Interviewer: The target is the excreted virulence factor EspC, type VII ESX diderm, from Actinoplanes.
Target sequence: MRSEPAHASEGHAIGTADGRLVADCVKLWQAGEYQLKPLAARYGAVVTEILRAEPGLSALGRDPMLGGPYGPFHAAWQALTDEAIRVLRTTSENLSATADVLILASELYAGADRDNAVAFEAERGRIEDAKNGAGPR
Starting binder sequence: SESLLKKLAEVAELRKEQKKALENVIKILESIKEKINPDNPEERKIIEKALEFLRELPDNPGSDNPREAPKKLIEILEELAKR

Predicted complex (target, then binder):
């Protein structure tokens, strides 16, 4: 029928979406989905590349300049390398999990009010459509 | 060798980007905190716990918290959601 709107304003006590809260919730969702998740992936990619070069790391452990012959320096070098990989992998997992929690929080805060929830989902959809809308089809 | 050094330099850049992203998240959460209904203390508690958790992440890359920190945030939010 009409493309608008009448029911958006009728039937409630002048309540409308809180546009500033909704915008903040959308920004929180964007930070999780488009800032933290890509960072997590980039940390994971670094871990993958270090592991792919593992035979070279073993050779570095035997280089006199980097740890010398087998002994306390080689073991210390290996431990530092393993710790770096562990920290990077844990950082990637941490950022991904944090992103998921922030996305959930954005949905909870926006969803506490029906009008806010509707506005939040509409704006989220517009952003996703804009990112995917390079092709008209 | 040279490839490893380039990857370590990339990590330094990732740390800078991570700090910026987490600072952005903190600013957004502080803004949300000021806009939620003050008569709903559970919403305020969720944000305050999230902020506390996130502020610890950027300063402790080599501690035990990298593995445990997101679990703690998830547990806090799940507990609050049950109330």
């Amino acid at each position: 029928m009409r493309s608008e709107p009448a029911h958006a304003s009728e039937g409630h006590a002048i309540g409308t979406a809180d546009g500033r809260l909704v915008a903040d919730c959308v920004k929180l969702w964007q930070a999780g989905e488009y800032q933290l998740k890509p960072l997590a992936a980039r940390y994971g990619a670094v871990v993958t590349e270090i592991l792919r070069a593992e035979p070279g790391l073993s050779a570095l452990g035997r280089d006199p300049m980097l740890g010398g012959p087998y002994g306390p320096f080689h073991a210390a070098w290996q431990a530092l390398t393993d710790e770096a990989i562990r920290v990077l992998r844990t950082t990637s997992e941490n950022l991904s999990a944090t992103a998921d929690v922030l996305i959930l929080a954005s949905e909870l805060y926006a969803g506490a009010d029906r009008d806010n929830a509707v506005a939040f989902e509409a704006e989220r959809g517009r952003i996703e459509d804009a990112k995917n809308g390079a092709g008209p089809r | 060798s040279e490839s490893l050094l380039k990857k370590l330099a990339e990590v330094a850049e990732l740390r800078k980007e991570q700090k910026k992203a987490l600072e952005n998240v903190i600013k957004i959460l502080e803004s949300i905190k000021e806009k939620i209904n003050p008569d709903n203390p559970e919403e305020r508690k969720i944000i305050e716990k999230a902020l506390e958790f996130l502020r610890e992440l950027p300063d402790n890359p080599g501690s035990d918290n990298p593995r445990e920190a997101p679990k703690k945030l998830i547990e806090i939010l799940e507990e609050l959601a049950k109330r």
Structures and outcomes alike are computed, not measured, so experiments might show different effects on binding. The first step is L14W/I74V. What do the old residues do?

Designer: L14, on the binder's helix 1, lies against the target's R42 and Y43. I74, on helix 3, touches the target's V101. The double mutant is predicted to bind far worse, so neither mutation is kept. W14 still covers R42 and Y43 and adds V46, while V74 keeps V101. Elsewhere, the binder's I32 loses C25 and L28. Tryptophan's bulk may be what disturbs the fit, though the pair doesn't separate the two changes.

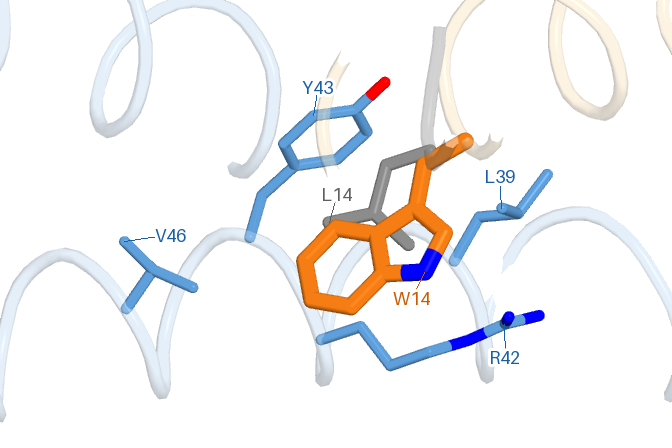
Close-up of L14W, with the old side chain gray, the new one orange and the target's L39, R42, Y43 and V46 blue. Here and below, any dashes link polar atoms that lie close in one sampled model; only those that persist from model to model count as bonds in the text.

Interviewer: Next is I32W/P70M, starting again from the original binder. What is at stake there?

Designer: I32, near the end of helix 1, sits among the target's L21, D24, C25, L28 and Y109. P70, on helix 3, touches A97. With both mutations the binder is predicted to bind far worse, and they are dropped. W32 gives up L21 and D24 and picks up A105; M70 swaps A97 for T98 and V101. Binder residues K35 and I47 also lose contacts, with L21 and Y109. A likely reason is that the larger ring system doesn't fit where isoleucine did.

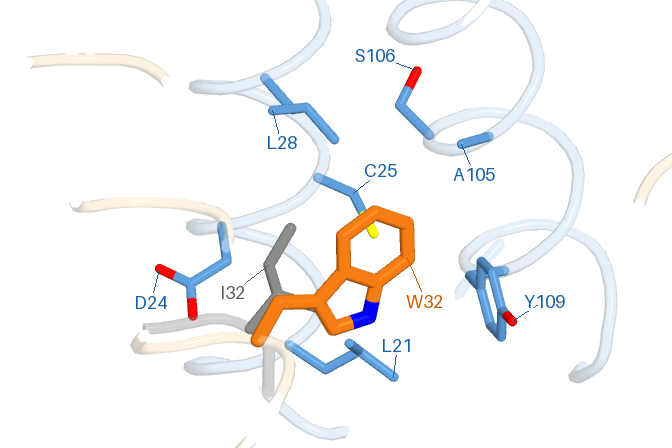
Close-up of I32W with the target's L21, D24, C25, L28, A105, S106 and Y109.

Interviewer: The third step is L4F/K35Y, at opposite ends of helix 1. What do those two hold?

Designer: L4 rests on the target's I50. K35 forms a salt bridge with D24 and also lies along R20 and L21. This pair is predicted to bind worse than the best design so far, which is still the starting one. F4 shifts to W77, and Y35 keeps only L21. Tyrosine has no positive charge to pair with D24, which probably costs something, but L4F may contribute too.

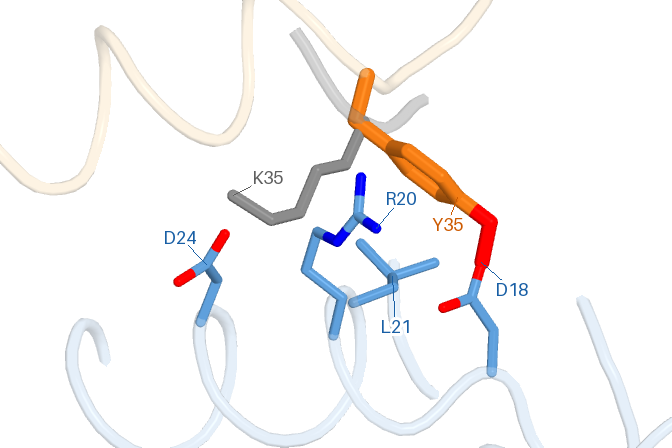
Close-up of K35Y with the target's D18, R20, L21 and D24.

Interviewer: Then comes Q18M/A21V, in the middle of helix 1. What do Q18 and A21 do beforehand?

Designer: Q18 hydrogen-bonds to the target's Y43 and touches L95. A21 meets only Q35. The double mutant is predicted to bind better, and both mutations are carried forward. M18 keeps L95 without the hydrogen bond, while V21 reaches Q35, L36 and L39. The binder's N24 loses its hydrogen bond to Q35, so the gain isn't free. More greasy surface facing leucines is the likely benefit, though the credit can't be divided.

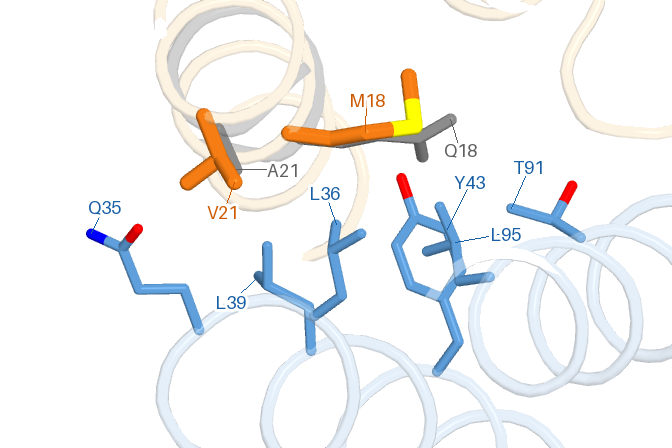
Close-up of Q18M and A21V with the target's Q35, L36, L39, Y43, T91 and L95.

Interviewer: Building on M18 and V21, the next step is L29M/L73Y. What are those leucines touching?

Designer: L29, on helix 1, touches the target's L28, and L73, on helix 3, touches V101. The pair is predicted to bind about as well as the best design so far, so it isn't adopted. M29 and Y73 keep those same contacts, which may be why little changes. The binder's E43 does lose its contact with Y109, including a backbone hydrogen bond.

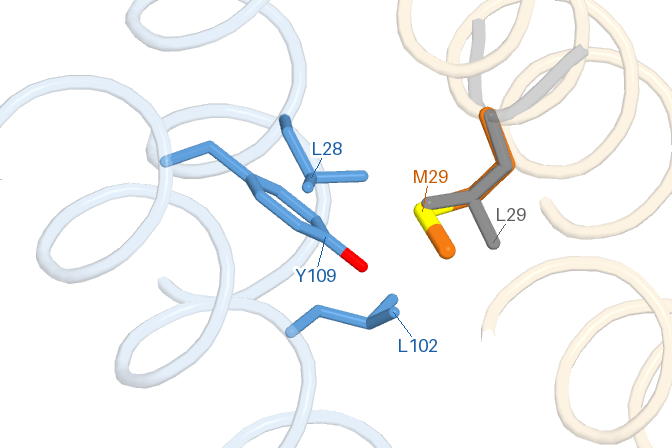
Close-up of L29M with the target's L28, L102 and Y109.

Interviewer: Now I28F/S63R, one on helix 1 and one in the loop before helix 3. What are the old roles?

Designer: I28 lies over the target's D24, K27 and L28. S63 hydrogen-bonds to N94 through its backbone. Together the mutations are predicted to bind far worse, and both are discarded. F28 keeps all three contacts, but R63 has no lasting one. Around them, S31 loses its hydrogen bond to D24, and I32 loses L21 and C25. Phenylalanine's extra size may crowd these neighbors, though S63R could share the blame.

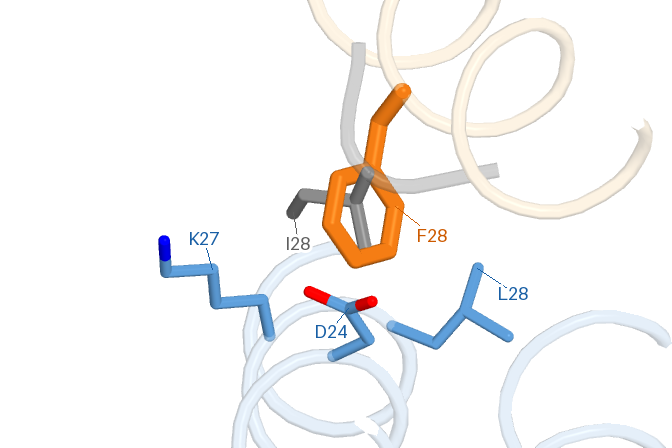
Close-up of I28F with the target's D24, K27 and L28.

Interviewer: Position 28 comes up again, in I28E/P61D. What does P61 add to the picture?

Designer: P61, in the same loop as S63, touches the target's T91 and makes a backbone hydrogen bond to N94. I28 still covers D24, K27 and L28. The new pair is predicted to bind worse, and the best design so far is unchanged. E28 stays beside K27 but places a negative charge near the negative D24, a plausible source of repulsion. D61 only grazes V87 and T91 and loses the bond to N94, so either mutation could matter.

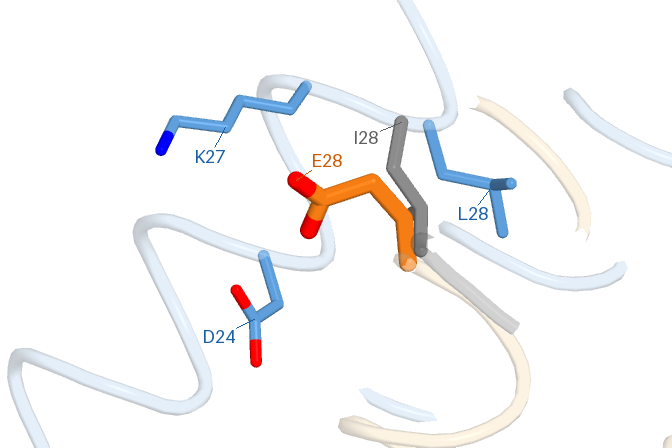
Close-up of I28E with the target's D24, K27 and L28.

Interviewer: The next step is I46A/R67K. How much do these residues do at the interface?

Designer: Very little. I46, on helix 2, just brushes the target's Y109, and R67, in the loop, is only marginally in reach of E93 and N94. The double mutant is predicted to bind about equally well, and the mutations are left out. A46 and K67 keep the same faint contacts. Lysine also preserves arginine's positive charge, which fits the lack of change.

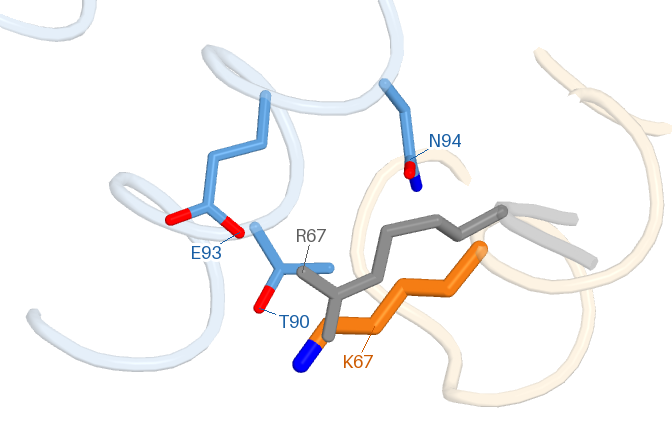
Close-up of R67K with the target's T90, E93 and N94.

Interviewer: L4V/L22H changes two leucines on helix 1. Where do they sit now?

Designer: L4 touches the target's I50 and W77, and L22 rests on L36. The pair is predicted to bind worse, so both leucines stay. V4 keeps W77 but loses I50, and H22 is left with slight contact to L36 and L95. Valine is shorter and histidine more polar, so either could weaken greasy contact. Some contacts made by helix 2 and the loop vanish as well.

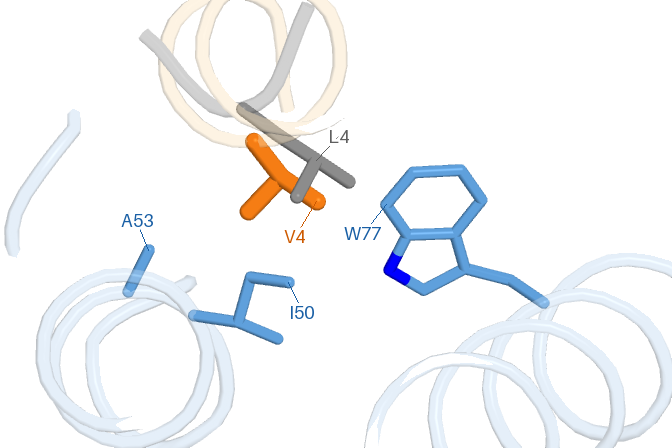
Close-up of L4V with the target's I50, A53 and W77.

Interviewer: F53E/R67A returns to position 67 and adds one on helix 2. What does F53 touch?

Designer: F53 lies against the target's T98, while R67 is at the edge, near E93 and N94. With both changes the binder is predicted to bind worse, and neither is carried forward. E53 finds no lasting partner, and A67 is only faintly in touch with N94. Trading an aromatic ring for a charged side chain probably removes useful contact with T98, but R67A is not ruled out.

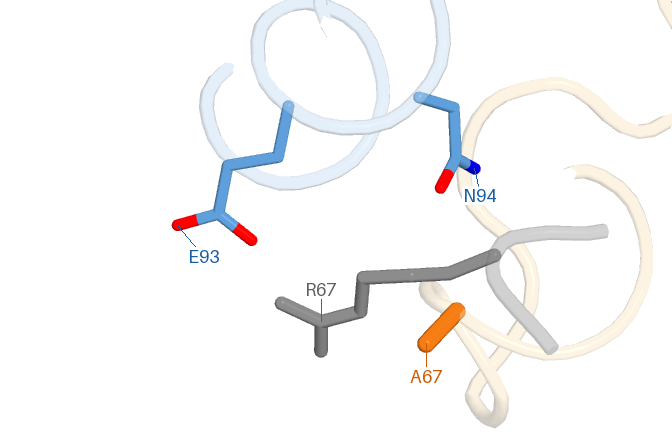
Close-up of R67A with the target's E93 and N94.

Interviewer: I28V/I32A trims two isoleucines on helix 1. What would be given up?

Designer: I28 covers the target's D24, K27 and L28, and I32 touches L21, D24, C25, L28 and Y109. The trimmed version is predicted to bind far worse, and it is set aside. V28 keeps all its contacts, whereas A32 keeps none. That makes the small alanine the likelier culprit, although the two mutations are never tested apart.

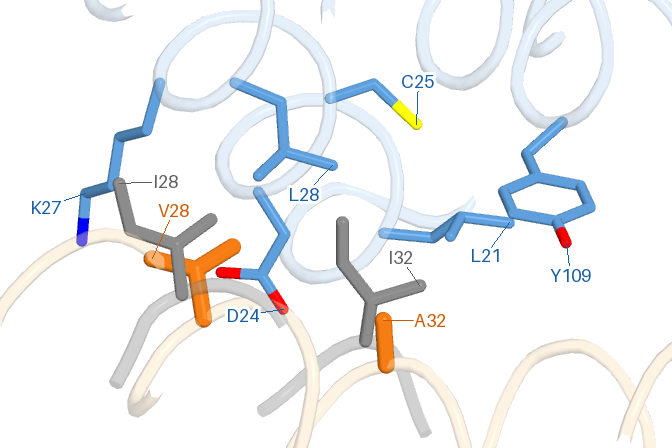
Close-up of I28V and I32A with the target's L21, D24, C25, K27, L28 and Y109.

Interviewer: What about S31I/L77M, on helices 1 and 3?

Designer: S31 hydrogen-bonds to the target's D24. L77 touches L104, A105 and L108. This combination is predicted to bind far worse than the best design so far, which remains the Q18M/A21V binder. I31 is barely in contact with D24, and M77 loses L104. Isoleucine can't offer D24 a side-chain hydrogen bond, a probable cost, but the share due to L77M is unknown.

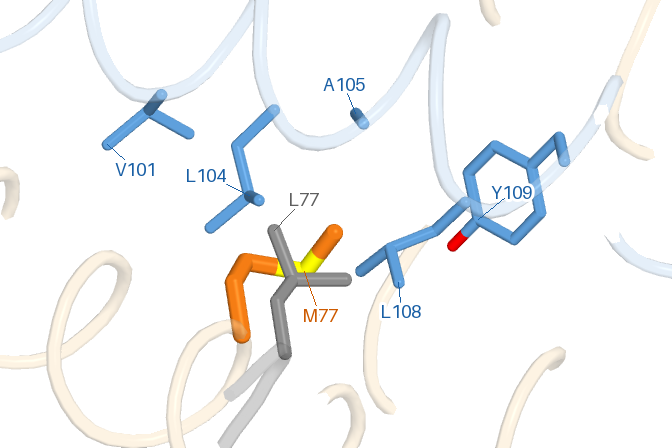
Close-up of L77M with the target's V101, L104, A105, L108 and Y109.

Interviewer: R15L/E78F removes two charged residues. Are those charges in use?

Designer: Not visibly. R15, on helix 1, hydrogen-bonds to the target's Y43 through its backbone, and E78, on helix 3, is only just within reach of L104. The pair is predicted to bind with about the same strength, so it isn't taken up. L15 keeps the backbone bond, which doesn't depend on the side chain's charge, and F78 has no lasting contact.

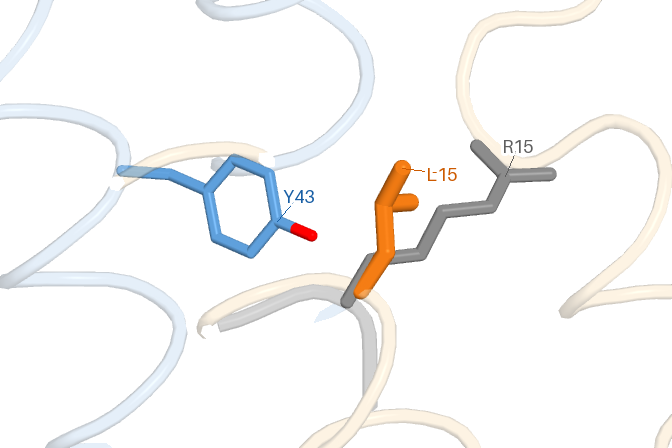
Close-up of R15L with the target's Y43.

Interviewer: The next step puts in two tyrosines, S31Y/G62Y. What is there before them?

Designer: S31 holds its hydrogen bond to the target's D24, and G62, in the loop, makes a backbone hydrogen bond to T91. The double mutant is predicted to bind far worse, and both tyrosines are rejected. Y31 lies on R20 and D24, and Y62 on V87 and T90, but both old hydrogen bonds are gone. I32 also loses L21, C25 and L28. Two bulky rings replacing very small residues may force a shift, with no way to say which matters more.

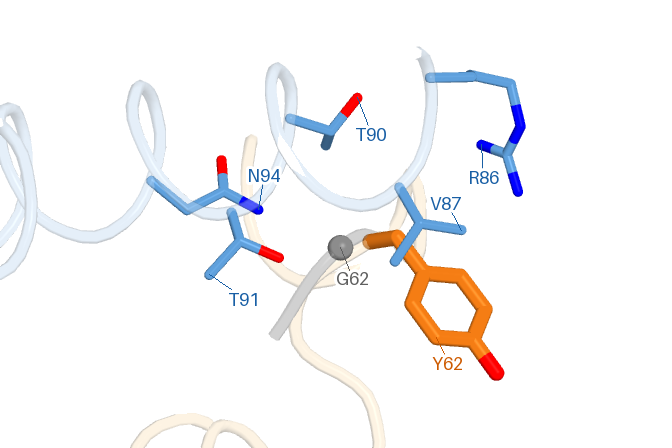
Close-up of G62Y with the target's R86, V87, T90, T91 and N94.

Interviewer: L14I/I32S revisits two earlier positions. What are they doing now?

Designer: The same as at the start: L14 lies on the target's R42 and Y43, and I32 sits among L21, D24, C25, L28 and Y109. The pair is predicted to bind far worse, so L14 and I32 remain. I14 keeps both its contacts. S32 gains a hydrogen bond to D24 but loses the rest, and a small polar side chain is probably a poor trade for that greasy contact.

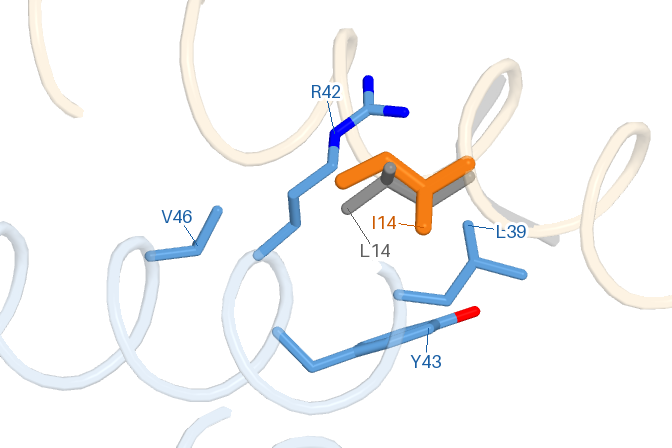
Close-up of L14I with the target's L39, R42, Y43 and V46.

Interviewer: I46Y/F53P changes two residues on helix 2. Does either have much to lose?

Designer: I46 has little, just a faint contact with the target's Y109; F53 has its contact with T98. The result is predicted to bind worse, and the mutations go no further. Neither Y46 nor P53 has a lasting contact, and L77 loses L104. Losing the aromatic ring beside T98 is one likely reason, though I46Y may play a part.

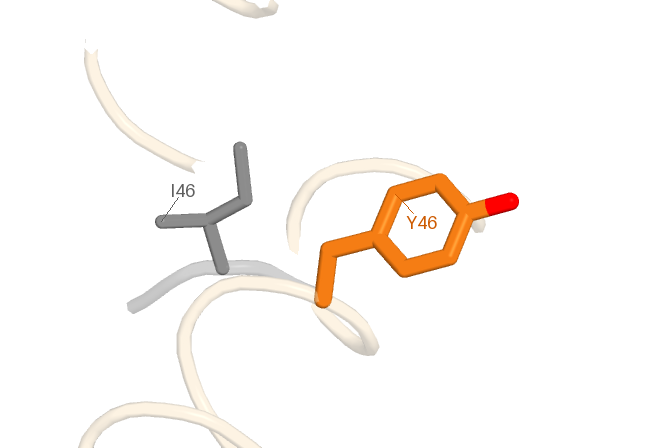
Close-up of I46Y, with the old binder laid onto the new pose and no target residue close enough to be drawn.

Interviewer: L14D/A81F puts a charge on helix 1 and a ring on helix 3. What do the old side chains touch?

Designer: L14 covers the target's R42 and Y43, and A81 only skims L108. The double mutant is predicted to bind far worse, and it is abandoned. Yet D14 forms a salt bridge with R42 and touches L39 and Y43, while F81 lies firmly on L108. The contacts don't explain so large a drop; the cost of placing a charge beside greasy residues is one possibility.

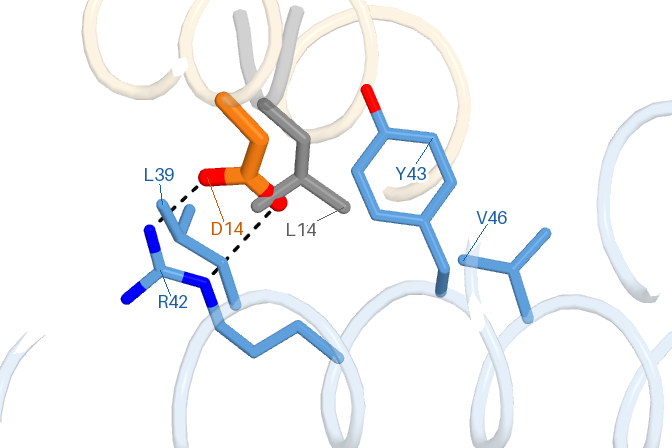
Close-up of L14D with the target's L39, R42, Y43 and V46.

Interviewer: A50I/G62A makes two small residues larger. Where do they start from?

Designer: A50, on helix 2, has no lasting contact, and G62 has its backbone hydrogen bond to the target's T91. This version is predicted to bind better, and both mutations join M18 and V21. I50 now reaches V101, and A62 touches V87 and T90, though the bond to T91 is lost. I74 also gains L104. Added greasy contact is the likely reason, shared between the two for all we can tell.

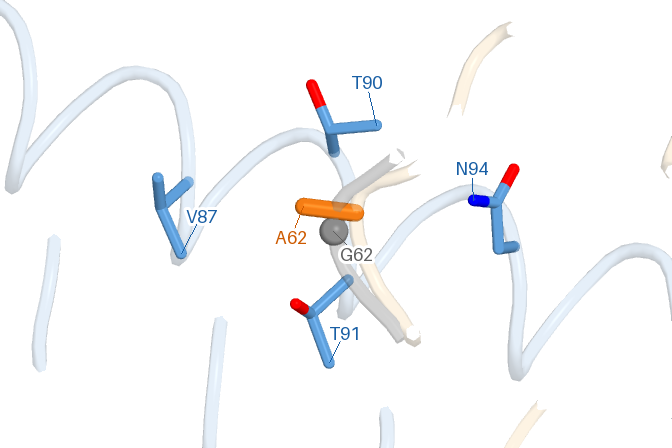
Close-up of G62A with the target's V87, T90, T91 and N94.

Interviewer: L22K/P61Q is tried on that new best. What do L22 and P61 contribute?

Designer: L22 rests on the target's L36. P61 touches T91 and has a backbone hydrogen bond to N94. The pair is predicted to bind worse, and it is not retained. K22 has no lasting contact, and Q61 hydrogen-bonds to T91 but loses N94. A62 also lets go of V87 and T90. A charged lysine is a likely mismatch for greasy L36, but P61Q may matter as well.

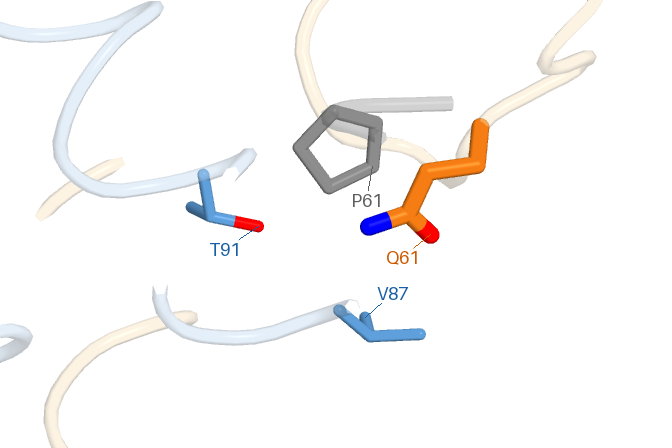
Close-up of P61Q, with the old binder laid onto the new pose and the target's V87 and T91 shown.

Interviewer: Which design comes out on top, then?

Designer: The starting binder with Q18M/A21V and A50I/G62A. It is predicted to bind far better than the start, and its modelled interface is confident.
Final binder sequence: SESLLKKLAEVAELRKEMKKVLENVIKILESIKEKINPDNPEERKIIEKILEFLRELPDNPASDNPREAPKKLIEILEELAKR

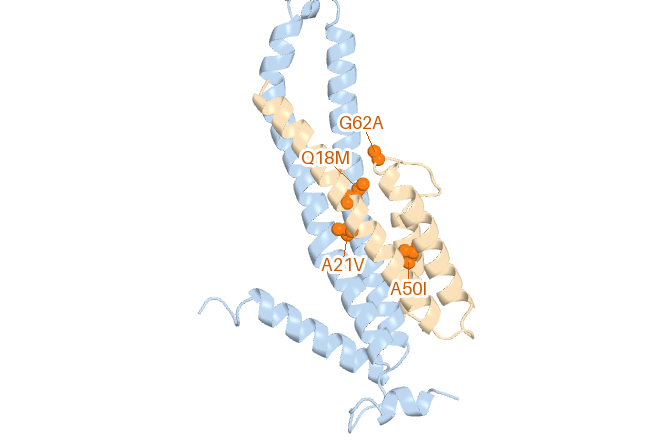
The whole final complex, with the target pale blue, the binder pale orange and the side chains that differ from the start as orange spheres.

Interviewer: What does this target want from a binder?

Designer: The predictions favor a greasy helix 1 with a few well-placed polar groups. Position 14 favors leucine against the target's R42 and Y43, and position 32 favors isoleucine among L21, C25, L28 and Y109. Every replacement tried at either sits in a pair predicted to bind far worse. Position 22 favors leucine over histidine or lysine, facing L36, and methionine at 18 with valine at 21 does well as a pair.

Around the target's D24, the predictions favor a small hydrogen-bonding serine at 31 and a positive lysine at 35, with isoleucine at 28 rather than a negative charge.

On helix 2, they favor phenylalanine at 53 by T98 and isoleucine at 50 by V101. In the loop, they favor proline at 61 and a small alanine at 62, not a bulky tyrosine. On helix 3, leucine at 77 looks worth keeping beside L104, A105 and L108.

What to avoid, then, is charge or extra bulk in the greasy contacts, and trimming I32. Positions 15, 29, 73 and 78 look more forgiving, given the single swaps tried there. Since every step changes two or more residues at once, each of these lessons about a single position remains an inference.